The target is the sulfite reductase [NADPH] flavoprotein alpha-component.

Target sequence: MSTITLISGSTMGSAEYVAEHMAEILEDAGFSTEILHGPSLDKLPQEGIWLVVTSTHGAGELPENIQPLAEEISEQKPDLSKVTYGAVGLGSSEYDTFCGAIRSLDQLLMENGAKRLGDRLEIDIQQHEIPEDPAEEWVKTWSISL

Starting antibody Fv, with heavy (HC) and light (LC) chains each numbered sequentially: VH: QVQLQESGPGLVKPSETLSLTCTVSGFSVTKRAWHWVRQAPGKGLEWLGVIRQSRRTYYNTPFTSRLTISVDTSKNQFSLKLSSVTAADTAVYYCARASNRAFDHWGQGTLVTVSS VL: EIVLTQSPDFQSVTPKEKVTITCRASQSVGAFLHWYQQKPDQSPKLLIKHVNRLESGIPSRFSGSGSGTDFTLTINSLEAEDAATYYCQQENEYPSTFGQGTKLEIK

A model of the two together, with the target as the first chain:
């Protein structure tokens, strides 16, 4: 039984709720999960399976509670070559910087050796009143590859 | 099957701390979100607060200085402590589990009376 | 804080009639609006989640509709066992809030 570390970033809880819902789906499929909100790098396992979920703040920026993690990864350059991850972003198509936060974090993880499993999911809150719905659909497919 | 059961003293003196425990069976307390709700006699439901899977807590505004919700993973329980109680805190107290923000399982409720 | 106002507060109804209970939110709650049934001396029971999704094990005579700030619980062909108090709840933001309740009695 594999443990999946879910990492969420949001200022108003939206990504936290999406992460919790995906964890429910993963647990029903037989995985163990752990959810961390805005963790520091030293709280993360440096190997195994991550599922990163973040909303987009401001002009395409990471939320304040996960920006420090991105800074730590940029500065410390950890060896994430034993990490496989999924990436999920929440954003609004009203903005030119749609889902910019998850795009930048996705790039940062790959630059430090992590391997993305499957496609990055970008959820447009303009099209989805319940972002958990497209996330559930995506995570069911994503988990088959694990 | 998931089951929740509240326990604790049924009588608490004014100014003391009300302490309740919710025992969870058939599901790990380390998953999902866990809420406390109360209902004064003859009144409606009042949300008190939540401890989420991350261990973050959120409390209803009137209770932010008096309420603590915590989890004991070794006993598969979560608890409520409400300090400085008055007669206005007399109510049936419910624990509940939320999945995707809907409260899909509730305990049976326990009446707590605050009286001298 | 989001205030939920239910209407009516009380209704006495005849079996097999259609019953409609409304819930109005002071601001948008999106789709995070749920309905609970509470029978005397029992804990609440989830009926409908996310506006219109019937919880497993709940009879199909119950349905929900609405969006944004205006929501409705409908009971088609009321049965005697449906005598209860009904609450709407929003979980769009904290503090989570409940409506004041609607008590249904059977004539």
């Amino acid at each position: 039984m594999s443990t999946i570390t879910l990492i969420s970033g949001s200022t108003m809880g939206s990504a936290e709720y999406v992460a919790e819902h995906m964890a429910e789906i993963l647990e029903d499929a037989g995985f163990s999960t752990e959810i961390l909100h805005g963790p520091s790098l030293d709280k993360l396992p440096q190997e195994g399976i991550w599922l990163v979920v973040t909303s987009t703040h401001g002009a395409g920026e990471l939320p304040e509670n996960i920006q420090p993690l991105a800074e730590e990864i940029s500065e410390q350059k950890p060896d994430l070559s034993k990490v496989t991850y999924g990436a999920v972003g929440l954003g609004s198509s009203e903005y030119d910087t749609f889902c910019g936060a998850i795009r930048s974090l996705d790039q940062l993880l790959m630059e430090n050796g992590a391997k993305r499993l499957g496609d990055r999911l970008e959820i447009d809150i303009q099209q989805h009143e319940i972002p958990e719905d497209p996330a559930e659909e995506w995570v069911k497919t994503w988990s088959i590859s694990l | 099957q998931v089951q929740l059961q509240e326990s604790g003293p049924g009588l608490v003196k004014p100014s003391e701390t009300l302490s309740l425990t919710c025992t969870v069976s058939g599901f790990s307390v380390t998953k999902r979100a866990w809420h406390w709700v109360r209902q004064a006699p003859g009144k409606g439901l009042e949300w008190l607060g939540v401890i989420r899977q991350s261990r973050r807590t959120y409390y209803n505004t009137p209770f932010t200085s008096r309420l603590t919700i915590s989890v004991d993973t070794s006993k598969n329980q979560f608890s409520l402590k409400l300090s400085s109680v008055t007669a206005a805190d007399t109510a049936v107290y419910y624990c509940a589990r939320a999945s995707n923000r809907a409260f899909d399982h509730w305990g049976q409720g326990t009446l707590v009376t605050v009286s001298s | 804080e989001i205030v939920l106002t239910q209407s009516p507060d009380f209704q006495s109804v005849t079996p097999k009639e259609k019953v409609t209970i409304t819930c109005r939110a002071s601001q948008s709650v999106g789709a995070f609006l749920h309905w609970y049934q509470q029978k005397p001396d029992q804990s609440p029971k989830l009926l409908i989640k996310h506006v219109n999704r019937l919880e497993s094990g709940i009879p199909s005579r119950f349905s929900g509709s609405g969006s944004g700030t205006d929501f409705t619980l409908t009971i088609n062909s009321l049965e005697a066992e449906d005598a209860a108090t009904y609450y709407c709840q929003q979980e769009n933001e904290y503090p989570s809030t409940f409506g004041q309740g609607t008590k249904l009695e059977i004539k």

All structures and outcomes here are predicted rather than measured, so real binding may differ.

## Round 1

Q: Is there any binding benefit from HC R32S with HC N100Y?

A: No predicted benefit and no harm, so the starting design stays. In CDR-H1, Ser32 gives up arginine's salt bridges to target Glu24 and Glu27. In CDR-H3, Tyr100 keeps asparagine's contacts with target His21 and Glu132, reaches Ile130 and hydrogen-bonds to Asp133. Loss and gain may cancel.

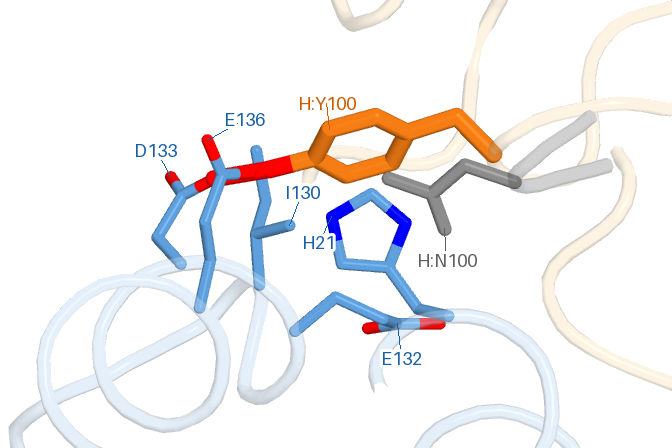
HC N100Y (old side chain gray, new orange) beside target His21, Ile130, Glu132 and Asp133 (blue). The close-ups each come from a single predicted structure, whose polar contacts are dashed; the text follows the consensus of the predictions, so the two can differ.

## Round 2

Q: If HC Q53R and HC R56T were the only changes, would binding stay the same?

A: No, it is predicted to increase, and both CDR-H2 swaps carry forward. HC Gln53 only rested against target Ile35; arginine adds a salt bridge to Glu27 and hydrogen bonds to Thr33, including its backbone. That probably outweighs the loss at HC 56, where threonine gives up a salt bridge to target Glu16 and only grazes His37.

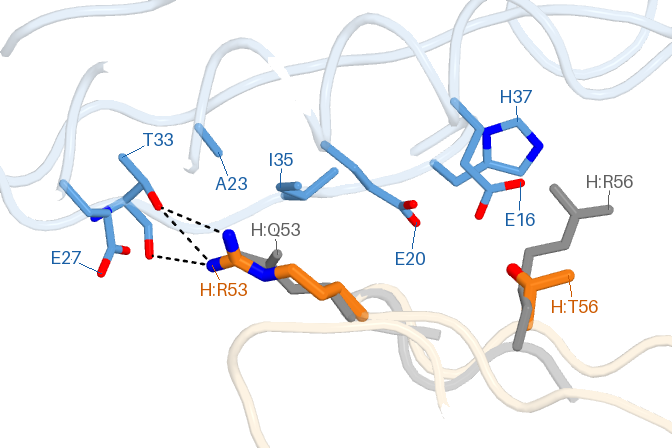
HC Q53R and R56T with target Glu16, Glu27, Thr33, Ile35 and His37.

## Round 3

Q: Should we expect HC T30S with HC R52L to enhance or reduce affinity?

A: Expect a large reduction. HC Thr30 has no stable target contact, but HC Arg52 lies against target Glu16 and Tyr17 and pairs with Glu20. The variant cannot be placed reliably, so blaming the lost charge is an inference.

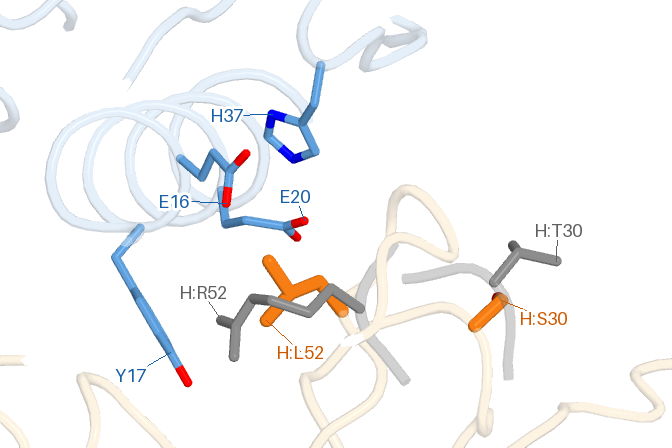
HC R52L and T30S with target Glu16, Tyr17 and Glu20.

## Round 4

Q: Is HC T56H with HC R101I predicted to improve on the best design so far?

A: No, it is a step backward. HC His56 settles against target His37. HC Ile101 keeps arginine's contact with target Tyr17 but cannot replace its salt bridge to Glu132, the likelier cost. LC Phe32 also loses touch with target Ile130.

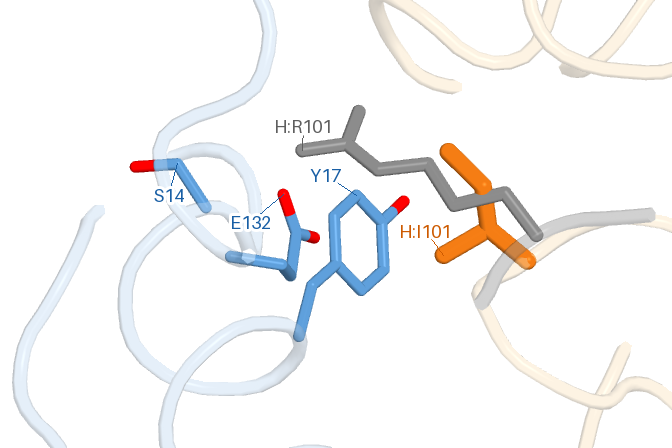
HC R101I near target Tyr17 and Glu132.

## Round 5

Q: Does binding gain anything from HC R52E with LC R53Q?

A: Nothing; the pair is a severe predicted liability. The swaps remove the arginines that paired with target Glu20 and Asp133, respectively. No dependable binding geometry emerges, but a glutamate at HC 52 would plausibly repel target Glu16 and Glu20.

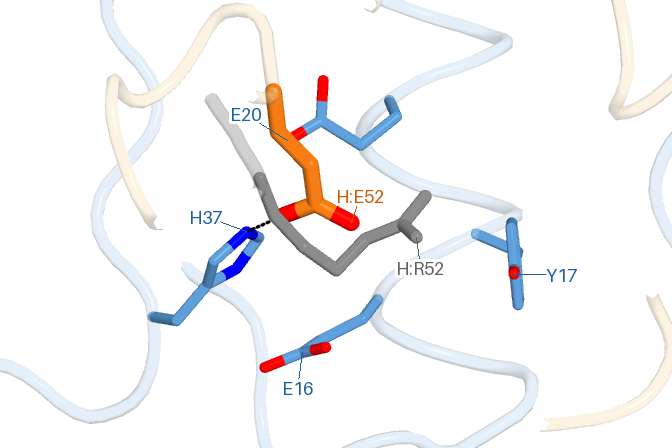
HC R52E with target Glu16, Tyr17 and Glu20.

## Round 6

Q: With only HC R52W and HC N100D changed, would binding hold steady?

A: No, predicted binding falls sharply. HC Trp52 still covers target Glu16 and Tyr17 but loses the Glu20 salt bridge, which HC Arg53 picks up. HC Asp100 hydrogen-bonds to target His21 while bringing negative charge near Glu24. Both swaps seem ill suited to this acidic surface.

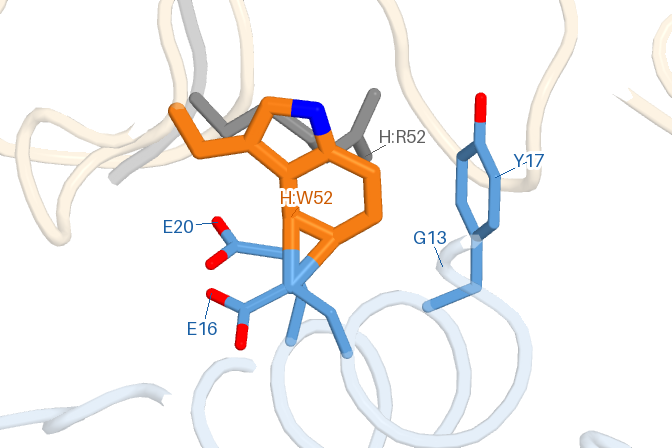
HC R52W beside target Glu16, Tyr17 and Glu20.

## Round 7

Q: Are HC R32Y and HC S54Y together expected to raise or lower affinity?

A: They are expected to lower it greatly. HC Tyr32 touches target Glu24 without arginine's salt bridge, and HC Tyr54 trades serine's hydrogen bond to target Glu16 for contact with His37. HC Arg52 and HC Tyr58 also lose Glu16, suggesting that added bulk disturbs this polar network.

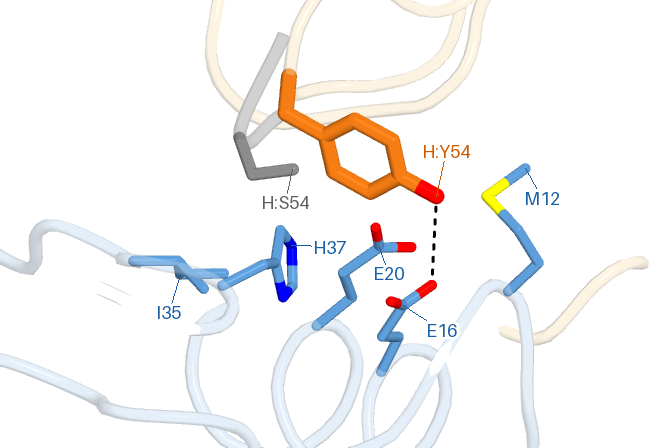
HC S54Y near target Glu16 and His37.

## Round 8

Q: Would you predict that LC H50I with LC R53M beats the best design so far?

A: No, they come out roughly equal, and neither CDR-L2 swap is kept. LC Ile50 meets target Ile130 as histidine did, while LC Met53 drops the salt bridge to target Asp133. That bridge may contribute little.

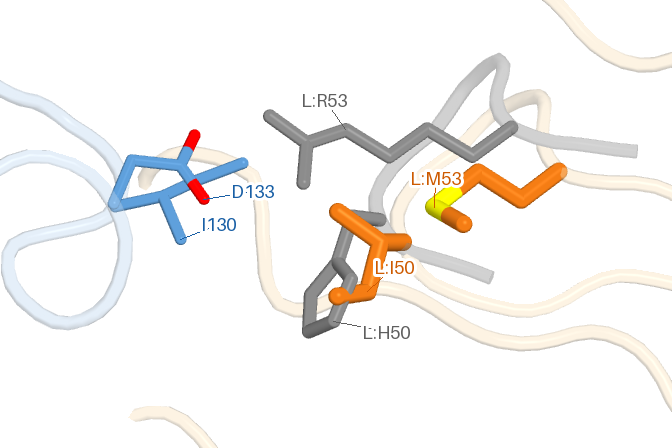
LC H50I and R53M with target Ile130 and Asp133.

## Round 9

Q: Any binding benefit from HC R32T with HC R53F?

A: None; the predicted penalty is large. HC Thr32 loses the salt bridge to target Glu24. HC Phe53 lies against target Glu20, Ala23 and Ile35, but forfeits arginine's bonds to Glu27 and Thr33. Nonpolar contact apparently cannot make up for these polar links.

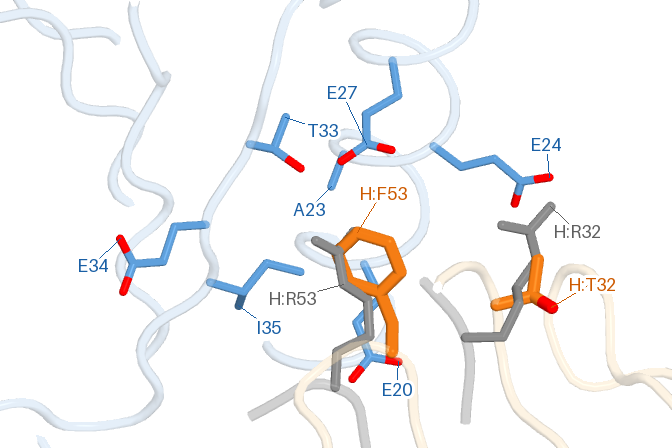
HC R53F and R32T with target Glu20, Ala23, Glu24, Glu27, Thr33 and Ile35.

## Round 10

Q: Would binding be unchanged by HC R53H with HC S54I?

A: No, modelled binding drops steeply. HC His53 touches target Glu20 and hydrogen-bonds to Glu24, leaving Glu27, Thr33 and Ile35 behind. It probably lacks the reach and charge needed here. HC Ile54, having no hydroxyl, also loses the hydrogen bond to target Glu16.

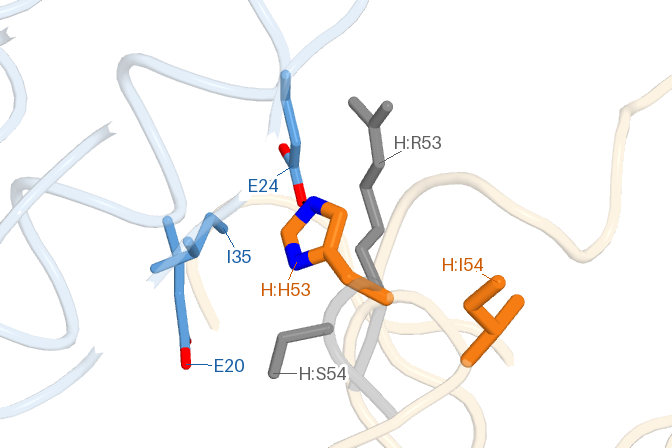
HC R53H and S54I near target Glu20, Glu24 and Ile35, with the old binder laid onto the new pose.

## Round 11

Q: Is HC S99Y likely to enhance affinity or reduce it?

A: It is expected to reduce it. In CDR-H3, Ser99 only brushes target Glu24, whereas tyrosine rests against it. The contacts do not explain the decline, though a bulky ring may deprive that carboxylate of water.

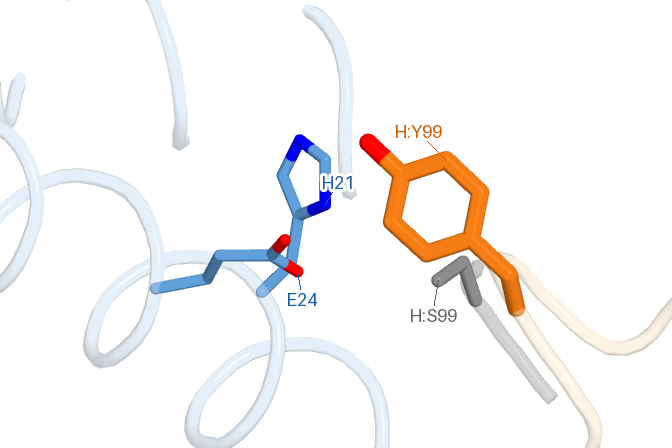
HC S99Y beside target His21 and Glu24.

## Round 12

Q: Is LC V51A a predicted improvement on the best design so far?

A: Yes, and it carries forward. Neither side chain at this CDR-L2 position makes lasting target contact, but LC Ser67 gains a hydrogen bond to target Glu129. The smaller residue may let nearby loops settle differently.

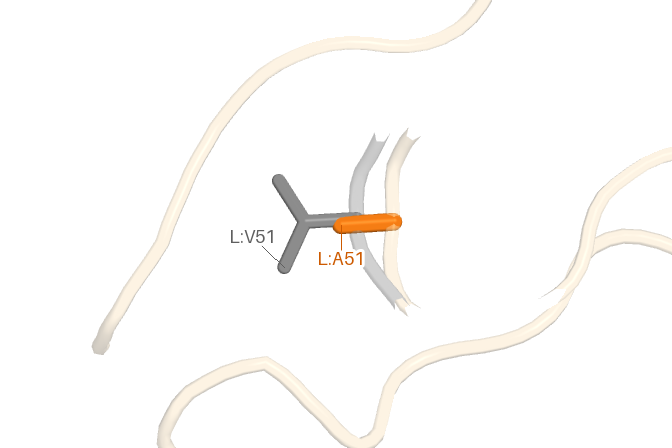
LC V51A, with no target residue close enough to draw.

## Round 13

Q: Does binding benefit from HC N100F with LC F32V?

A: Yes, a benefit is predicted, and both swaps stay. HC Asn100 rested on target His21 alone; phenylalanine spans His21, Ile130 and Glu132. In CDR-L1, Val32 gives up contact with target Ile130 and Pro131 and only skims Glu129. The new ring plausibly suits this partly nonpolar patch, as tyrosine may have in round 1, but neither swap is tested alone.

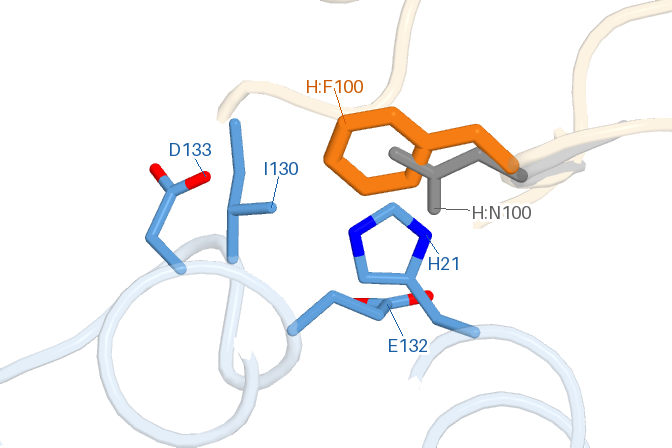
HC N100F with target His21, Ile130 and Glu132.

## Round 14

Q: If HC S99Q and LC G30Y were the only differences, would binding remain the same?

A: Yes, predicted binding is about the same, so neither is kept. HC Gln99 hydrogen-bonds to target Glu24, as serine by now does. LC Tyr30 leans on target Ile125 and Glu129, where glycine hardly reached Glu129, yet the extra contact brings no evident gain.

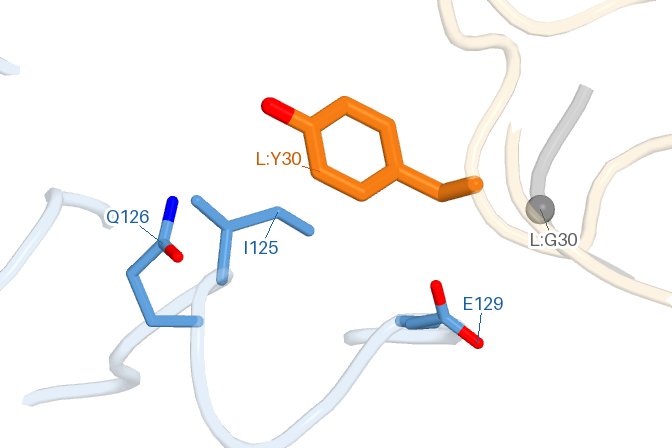
LC G30Y near target Ile125 and Glu129.

## What the target wants

The best design overall combines HC Q53R, R56T and N100F with LC F32V and V51A, and is predicted to bind far better than the start.

Final sequence: VH: QVQLQESGPGLVKPSETLSLTCTVSGFSVTKRAWHWVRQAPGKGLEWLGVIRRSRTTYYNTPFTSRLTISVDTSKNQFSLKLSSVTAADTAVYYCARASFRAFDHWGQGTLVTVSS VL: EIVLTQSPDFQSVTPKEKVTITCRASQSVGAVLHWYQQKPDQSPKLLIKHANRLESGIPSRFSGSGSGTDFTLTINSLEAEDAATYYCQQENEYPSTFGQGTKLEIK

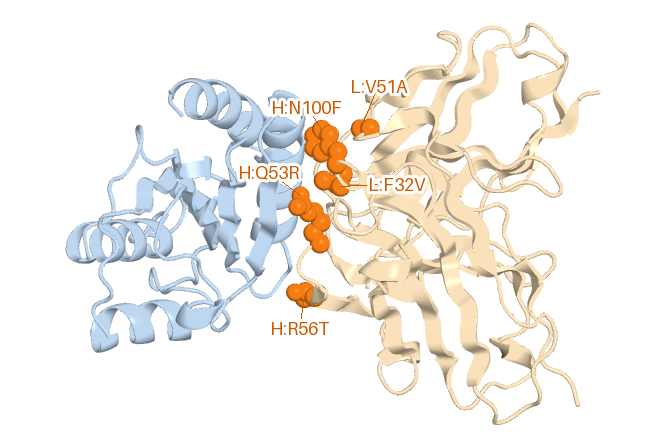
The final complex, with the target pale blue, the binder pale orange and side chains that differ from the start as orange spheres.

The predictions favor long, positive side chains facing the target's glutamates: HC Arg52 at Glu20, HC Arg53 and HC Lys31 at Glu27 and nearby Thr33, HC Arg32 at Glu24, and HC Arg101 at Glu132. HC Ser54 and HC Tyr58 supply hydroxyls to target Glu16. An aromatic ring at HC 100, over target His21 and Ile130, is favored alongside valine at LC 32, as is a small residue at LC 51. LC 30, 50 and 53 appear more tolerant.

Since most swaps come in pairs, these individual roles are largely inferred. The predictions argue against removing the heavy chain's arginines at 52, 53 and 101, placing acids beside the target's glutamates, or putting bulky side chains at HC 54 or a large ring at HC 99.